The binder covers a largely helical surface of a DUF4065 domain-containing protein from Bacillaceae, where aromatic and aliphatic side chains lie among charged residues and beside a short loop. All structures and effects described here are predictions, and none rests on a binding measurement.

Target sequence: MAVAIEAAKFLLFLKEHDPRRLELSNLKLQKLLYYSQGYHLAMTNGEPLFDEPIEAWKYGPVVKEIYHKYKKYGDLDIQGIFNWPNIKLKENQMKILGIVWAKFGEYNAGTLVDMTHSETPWLNAWHFSEDKKISTSSMTNYFKKNLPEELFATVR

Starting binder sequence: MDVSKVNRFKKLLKALEELAKAFLKEMKKASKSSPEDADKAFEKAFKEFLKRLEDVIESFRKQ

Modelled complex:
Amino acid sequence: MAVAIEAAKFLLFLKEHDPRRLELSNLKLQKLLYYSQGYHLAMTNGEPLFDEPIEAWKYGPVVKEIYHKYKKYGDLDIQGIFNWPNIKLKENQMKILGIVWAKFGEYNAGTLVDMTHSETPWLNAWHFSEDKKISTSSMTNYFKKNLPEELFATVR
Amino acid sequence: MDVSKVNRFKKLLKALEELAKAFLKEMKKASKSSPEDADKAFEKAFKEFLKRLEDVIESFRKQ
Repeated sequence: MAVAIEAAKFLLFLKEHDPRRLELSNLKLQKLLYYSQGYHLAMTNGEPLFDEPIEAWKYGPVVKEIYHKYKKYGDLDIQGIFNWPNIKLKENQMKILGIVWAKFGEYNAGTLVDMTHSETPWLNAWHFSEDKKISTSSMTNYFKKNLPEELFATVR
Repeated sequence: MDVSKVNRFKKLLKALEELAKAFLKEMKKASKSSPEDADKAFEKAFKEFLKRLEDVIESFRKQ
């Protein structure tokens, strides 16, 4: 099981080296962490990528600790140097992050927010959870059912 | 749920794992290159990965 900051660092590493020159703001990073957790849960039949809770906020799912770490960038592109040897992830974890970045990295942050707002994990936590935590079981169920369709969607 | 849909999903996951494994191998190799060579090696690895991902997705869509 990874720590969410290591997953975030790997996504930022991928962003820095992607010839598509895509932006990665704090808001977008939170959505990609959410999709990475969802894909990991679906592909491992319930094993989380990271233990930190994901909360349903107004602008979609958030990993609170990671949000606060990158808060200083506001809505700007996150900057930094991330060296592969210093990122503590297993190969399977990096594979899933790579797939999520490749497919979902093309969306802008607003589109990702809109997508999460239409998905049952966020909807159920936002409207019916006292602590706004998005359960790993709801994510596992949702992503196992919907992963192929979301992966095949055309980026606009 | 339909057994053929489950098998199709498993085939998709295996294909994704194989292309992601190849991608990570090339990215790790690029990360060990000299700074002068690393950027081109990362770009090559990414372009190949993105192309293979699109090919896998298209192949699965047509089934």

The design is a 63-residue minibinder that meets the target with two helices. Helix 1 runs from target Leu147 and Pro148, past Lys95, to Trp84. Helix 2 returns from target His17 and the loop at Pro19, past Ala102, to Phe152. Each trial makes two substitutions in the parent sequence, the best binder design up to that point.

## Trial 1: F46Y and L50M

Together, F46Y and L50M are predicted to impair binding severely. In helix 2 of the parent, Phe46 sits among target Leu14, His17, Asp18, Pro19 and Trp101, while Leu50 meets target Arg20 and Ala102. The variant cannot be placed reliably. An added hydroxyl may fit poorly in the crowded surroundings of Phe46, although the methionine could also contribute.

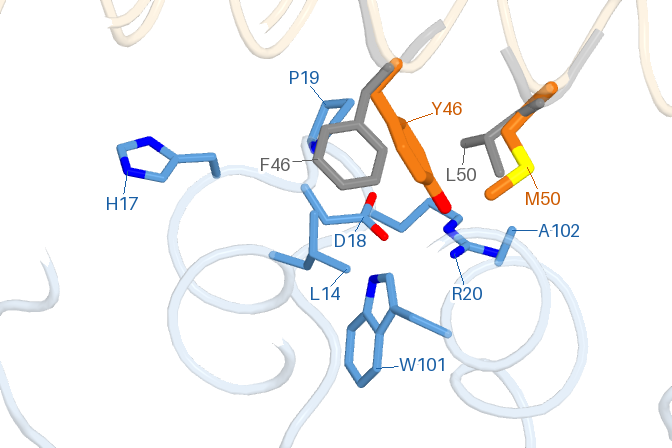
F46Y and L50M overlaid on the parent pose near target Leu14, Pro19 and Ala102, with old side chains gray, new ones orange and target residues blue. Throughout, dashed lines are the polar contacts of just the one model drawn; the text goes by what most predictions agree on, which may be fewer bonds.

## Trial 2: L12E and F46Y

The pair L12E and F46Y underperforms badly in silico, leaving the binding mode uncertain. Leu12, in helix 1, normally rests against target Leu151 and Phe152. Burying a carboxylate there is probably costly, but the tyrosine shared with the previous trial is also suspect.

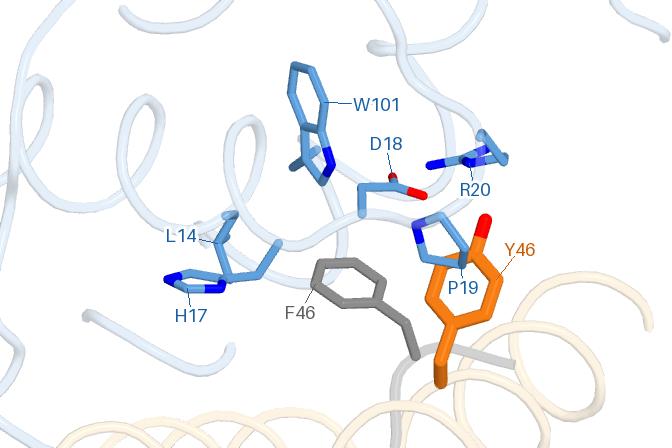
F46Y overlaid on the parent pose, with target His17, Pro19 and Trp101.

## Trial 3: F9Y and F23I

With F9Y and F23I, the design is expected to be a much weaker binder. Along helix 1, Phe9 contacts target Leu147 and Pro148, and Phe23 contacts target Leu14. No dependable complex emerges for the variant, so it remains conjecture that the shorter, branched isoleucine covers that leucine poorly.

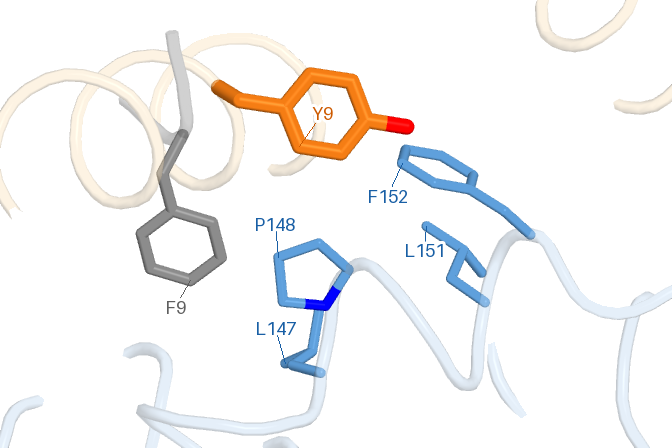
F9Y superimposed on the parent pose beside target Leu147 and Pro148.

## Trial 4: E17I and K47E

The E17I and K47E variant underperforms in silico. Glu17 in helix 1 forms a salt bridge with target Lys95, whereas isoleucine only grazes target Lys95 and Ile99. Position 47 in helix 2 touches target Pro19 with either charge. The lost salt bridge is the likelier cause, and a new contact from binder Lys21 to target Lys95 apparently fails to compensate.

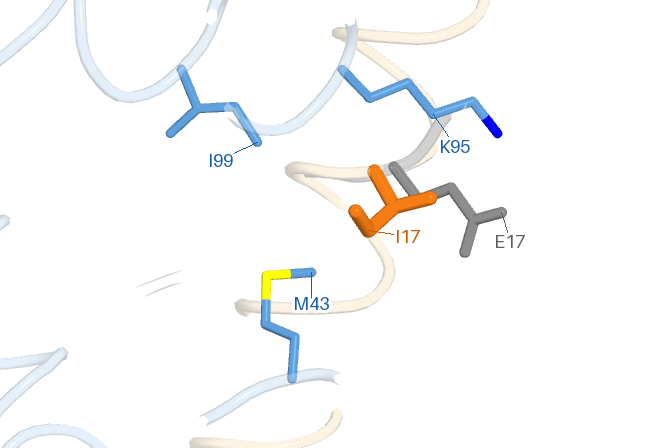
E17I with target Met43, Lys95 and Ile99.

## Trial 5: L12Y and S31K

Introducing L12Y and S31K is predicted to impair binding greatly. In helix 1 of the parent, Leu12 lies against target Leu151 and Phe152, while Ser31 just brushes target Trp84. Both replacements are larger and might disturb the fit, but the variant's placement is too uncertain to show how.

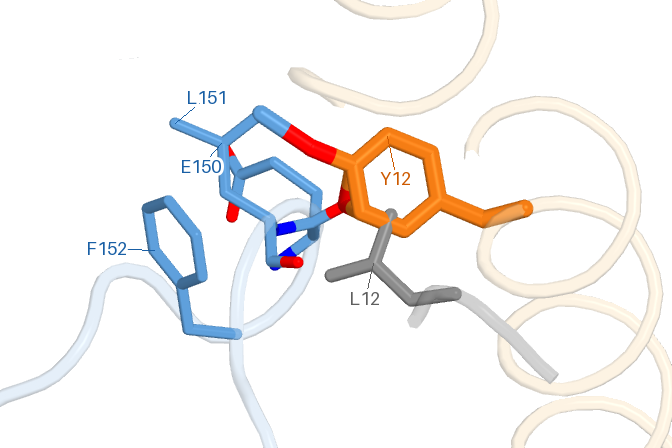
L12Y beside target Glu150, Leu151 and Phe152.

## Trial 6: L12M and F60M

A much weaker binder is expected from L12M and F60M. Leu12 of helix 1 and Phe60 of helix 2 converge on target Phe152, and with methionine at both the binder finds no convincing position. Methionine is nonpolar but flexible, which suggests that this patch depends on shape as well as hydrophobicity.

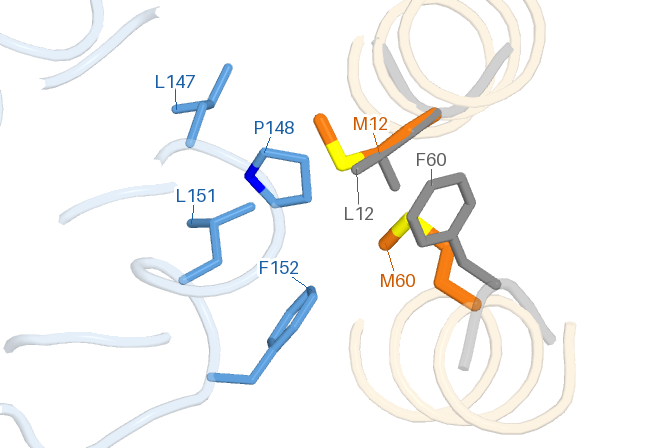
L12M and F60M around target Leu151 and Phe152.

## Trial 7: L24V and M27L

The combination of L24V and M27L underperforms by a wide margin in silico. In helix 1, Val24 keeps target Met94 and Lys95 but loses Trp84, while Leu27 keeps target Trp84 and trades Phe13 for Phe10. Binder Lys28 gains a salt bridge with target Glu91, which seemingly cannot offset the altered packing against the aromatic rings.

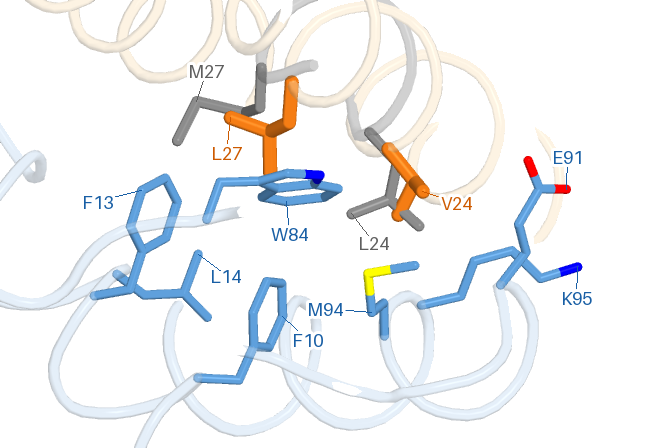
L24V and M27L among target Phe10, Phe13, Trp84 and Met94.

## Trial 8: M27Y and F42E

The substitutions M27Y and F42E are predicted to impair binding sharply. Met27 in helix 1 touches target Phe13 and Trp84, and Phe42 in helix 2 touches target Phe13 and His17. The variant has no trustworthy bound structure. A rigid ring replacing a pliable chain, or a charge replacing a ring, could each disrupt this cluster.

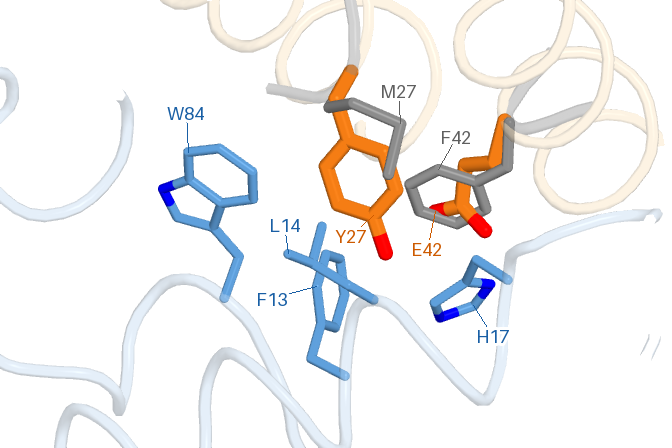
M27Y and F42E overlaid on the parent pose, with target Phe13, His17 and Trp84.

## Trial 9: L13I and K28R

The variant carrying L13I and K28R outperforms the parent in silico. Both helix 1 positions keep their partners, Ile13 against target Met43 and Arg28 against target Trp84. Elsewhere, binder Arg61 no longer lies close to target Lys103, which may relieve repulsion, but the contacts do not reveal which substitution helps. Both are carried into the new parent sequence.

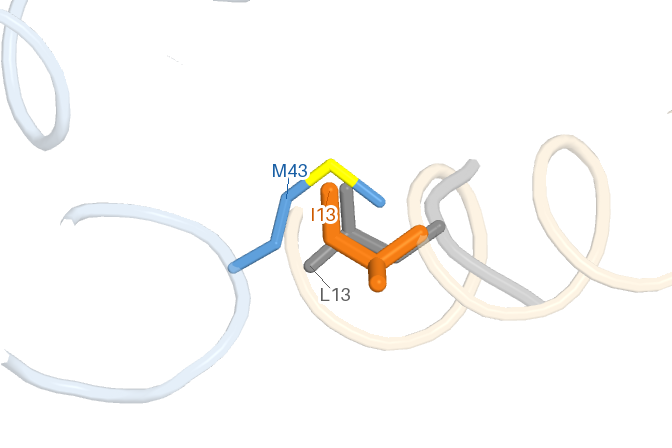
L13I beside target Met43.

## Trial 10: I13L and L24Y

Pairing I13L with L24Y is expected to give a far weaker binder, with no well-defined complex. The first substitution restores leucine beside target Met43, an arrangement the starting design accommodates. Suspicion therefore falls mainly on tyrosine, which may not fit the space Leu24 occupies among target Trp84, Met94 and Lys95.

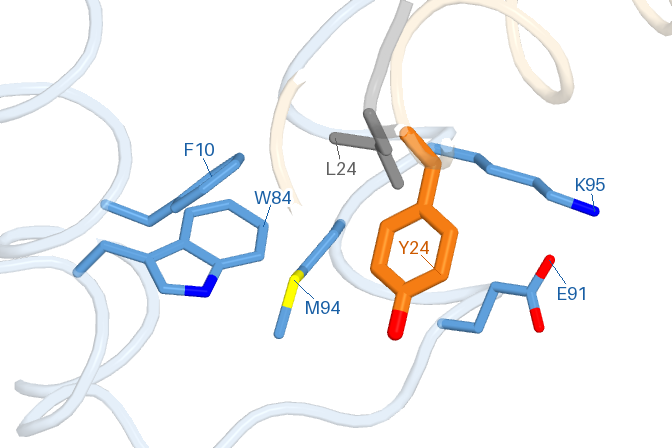
L24Y with target Trp84, Met94 and Lys95.

## Trial 11: I57L and F60Y

Making I57L and F60Y is predicted to impair binding. Both helix 2 positions retain target Phe152, but Leu57 exchanges target Leu151 for Lys103, and Tyr60 adds target Pro148. Binder Leu12 loses that proline, and binder Arg61 loses its hydrogen bond to the backbone of target Phe152. These losses may outweigh the gains.

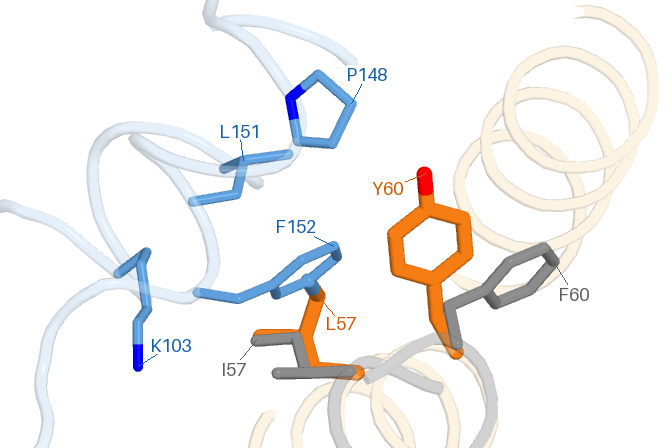
I57L and F60Y near target Lys103, Pro148 and Phe152.

## Trial 12: L12F and F42K

In silico, L12F with F42K underperforms heavily, and the binder's position becomes unclear. The parent's Leu12 fits against target Pro148, Leu151 and Phe152, where a ring may be too bulky. Lysine at position 42 meanwhile removes the aromatic face offered to target Phe13 and His17. Either could be responsible.

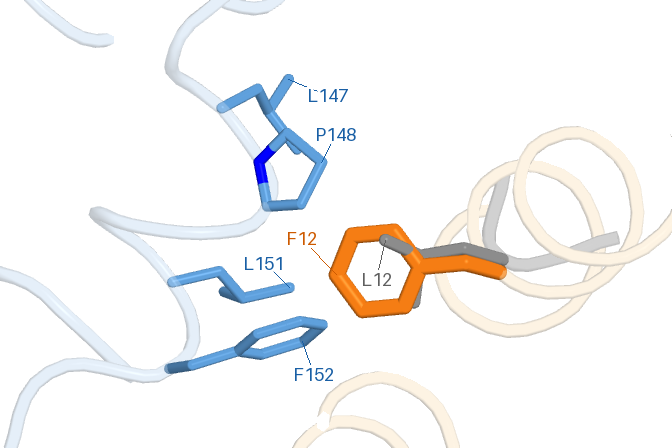
L12F superimposed on the parent pose near target Pro148, Leu151 and Phe152.

## Trial 13: F23Y and L24M

The design with F23Y and L24M is expected to bind much more weakly. In the parent, Phe23 meets target Leu14, and Leu24 meets target Trp84, Met94 and Lys95. Although both substitutions are chemically mild, no reliable arrangement results, hinting that this stretch of helix 1 needs a close steric match.

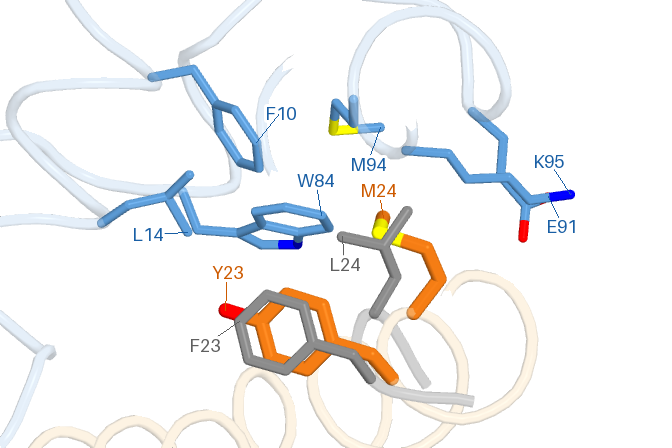
F23Y and L24M with target Leu14, Trp84 and Met94.

## Trial 14: M27F and F46R

Severely impaired binding is predicted for M27F with F46R, and the new contacts cannot be assigned. Arginine brings a charge to the site Phe46 fills between target Leu14, Trp101 and the loop. Phenylalanine may also adapt less readily than Met27 to target Phe13 and Trp84.

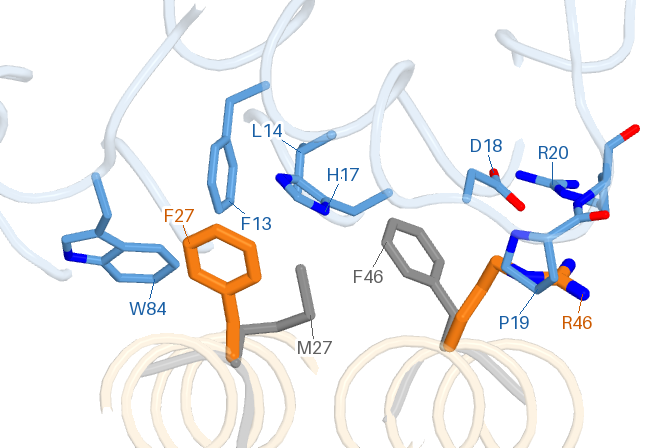
M27F and F46R overlaid on the parent pose, with target Phe13, Leu14, Pro19 and Trp84.

## Trial 15: L16R and R28D

The L16R and R28D variant underperforms drastically in silico and lacks a credible docked position. In helix 1 of the parent, Leu16 contacts target Leu151 and Arg28 lies against target Trp84. Arginine at 16 may bury a charge, while aspartate lacks the long chain that lysine or arginine can lay along a tryptophan ring.

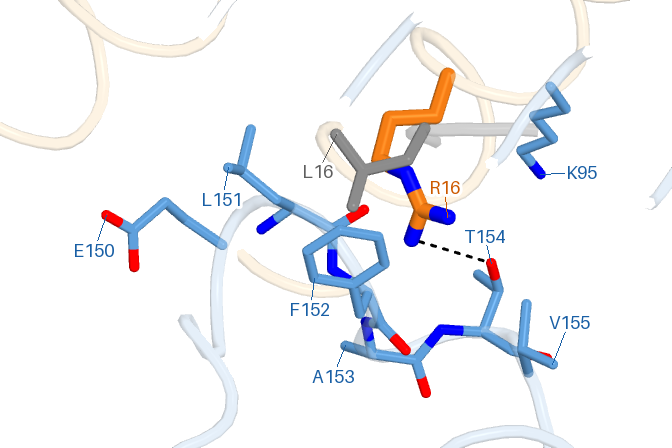
L16R near target Lys95, Leu151 and Phe152.

## Trial 16: F9K and L53I

With F9K and L53I, predicted binding is essentially unchanged, and the parent is retained. Lys9 preserves the contacts with target Leu147 and Pro148 and adds a hydrogen bond to the backbone of target Lys144, so its long chain may partly stand in for the ring. In helix 2, position 53 shifts from target Ala102 to Lys103. Binder Ile13 gains target Leu147 as binder Ile57 loses target Leu151, and these effects may cancel.

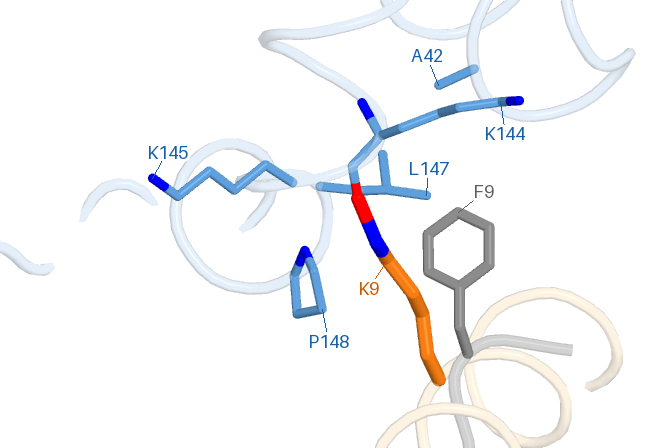
F9K with target Lys144, Leu147 and Pro148.

## Trial 17: A20V and F42Y

A far weaker binder is expected when A20V accompanies F42Y. Val20 in helix 1 still meets target Lys95 and Ile99, and Tyr42 still meets target Phe13 and His17. However, binder Leu12, Leu16 and Glu43 lose target Pro148, Leu151 and Pro19, respectively. Binder Leu50 picks up target Pro19, and binder Arg61 again approaches the like charge of target Lys103. Extra bulk at either site may shift how the helices sit.

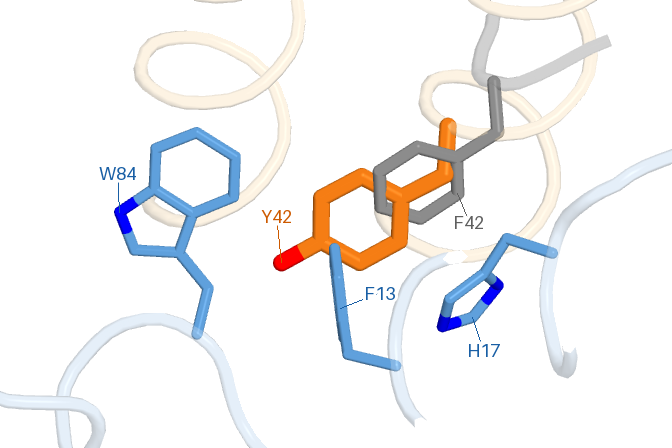
F42Y beside target Phe13, His17 and Trp84.

## Trial 18: F49L and L50R

Together, F49L and L50R are predicted to improve binding. In helix 2, Leu49 keeps target Ala102 but releases Gly98. Arg50 gives up target Ala102 and forms a salt bridge with target Asp18, while remaining against the positively charged target Arg20. Binder Phe9, Leu16 and Lys21 also gain target Ala42, Ile99 and Lys95, respectively. The bridge and added packing plausibly outweigh the repulsion, although neither substitution is tested alone. Both are kept.

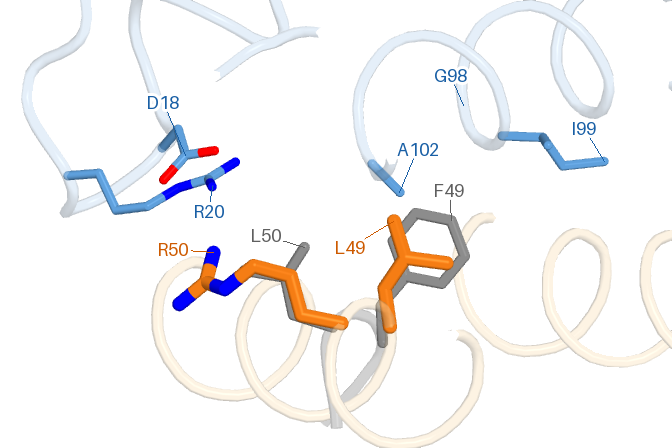
F49L and L50R with target Asp18, Arg20, Gly98 and Ala102.

## The resulting design

The best design overall carries L13I, K28R, F49L and L50R. It outperforms the starting sequence in silico, and its interface is modelled with confidence.

Final binder sequence: MDVSKVNRFKKLIKALEELAKAFLKEMRKASKSSPEDADKAFEKAFKELRKRLEDVIESFRKQ

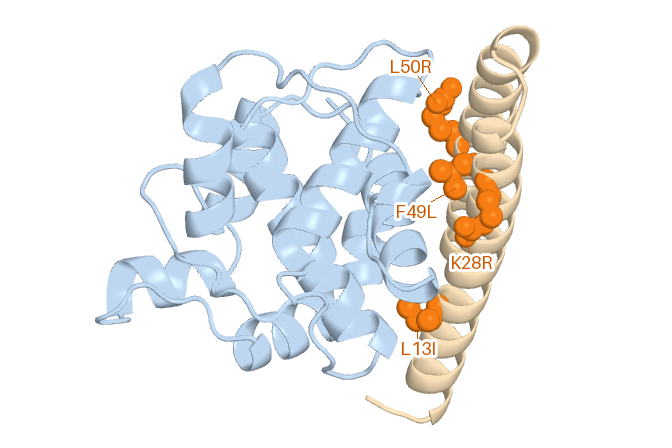
The whole final complex, with the target pale blue, the binder pale orange and side chains that differ from the start as orange spheres.

## What this target wants from a binder

The predictions favor a closely fitted nonpolar face across both helices, although paired substitutions make each positional preference an inference. At one end, they favor phenylalanine at binder positions 23, 42 and 46, around target Phe13, Leu14 and His17, with binder Leu24 and Met27 against target Trp84. In the middle, they favor a small binder Ala20 facing target Lys95 and Ile99. At the other end, they favor binder Leu12, Leu16, Ile57 and Phe60 over the patch formed by target Pro148, Leu151 and Phe152.

Around this core, the favored design has aliphatic Ile13 and Leu49 against target Met43 and Ala102. Its Arg28 and Arg50 form modelled salt bridges with target Glu91 and Asp18, and it retains Glu17, which pairs with target Lys95 in the starting complex. Binder positions 9 and 53 show some latitude, accepting lysine and isoleucine together.

The predictions disfavor variants that put charge into the nonpolar core, turn its phenylalanines into tyrosines, or reshape the side chains at binder positions 12, 24 and 27, even with seemingly conservative replacements.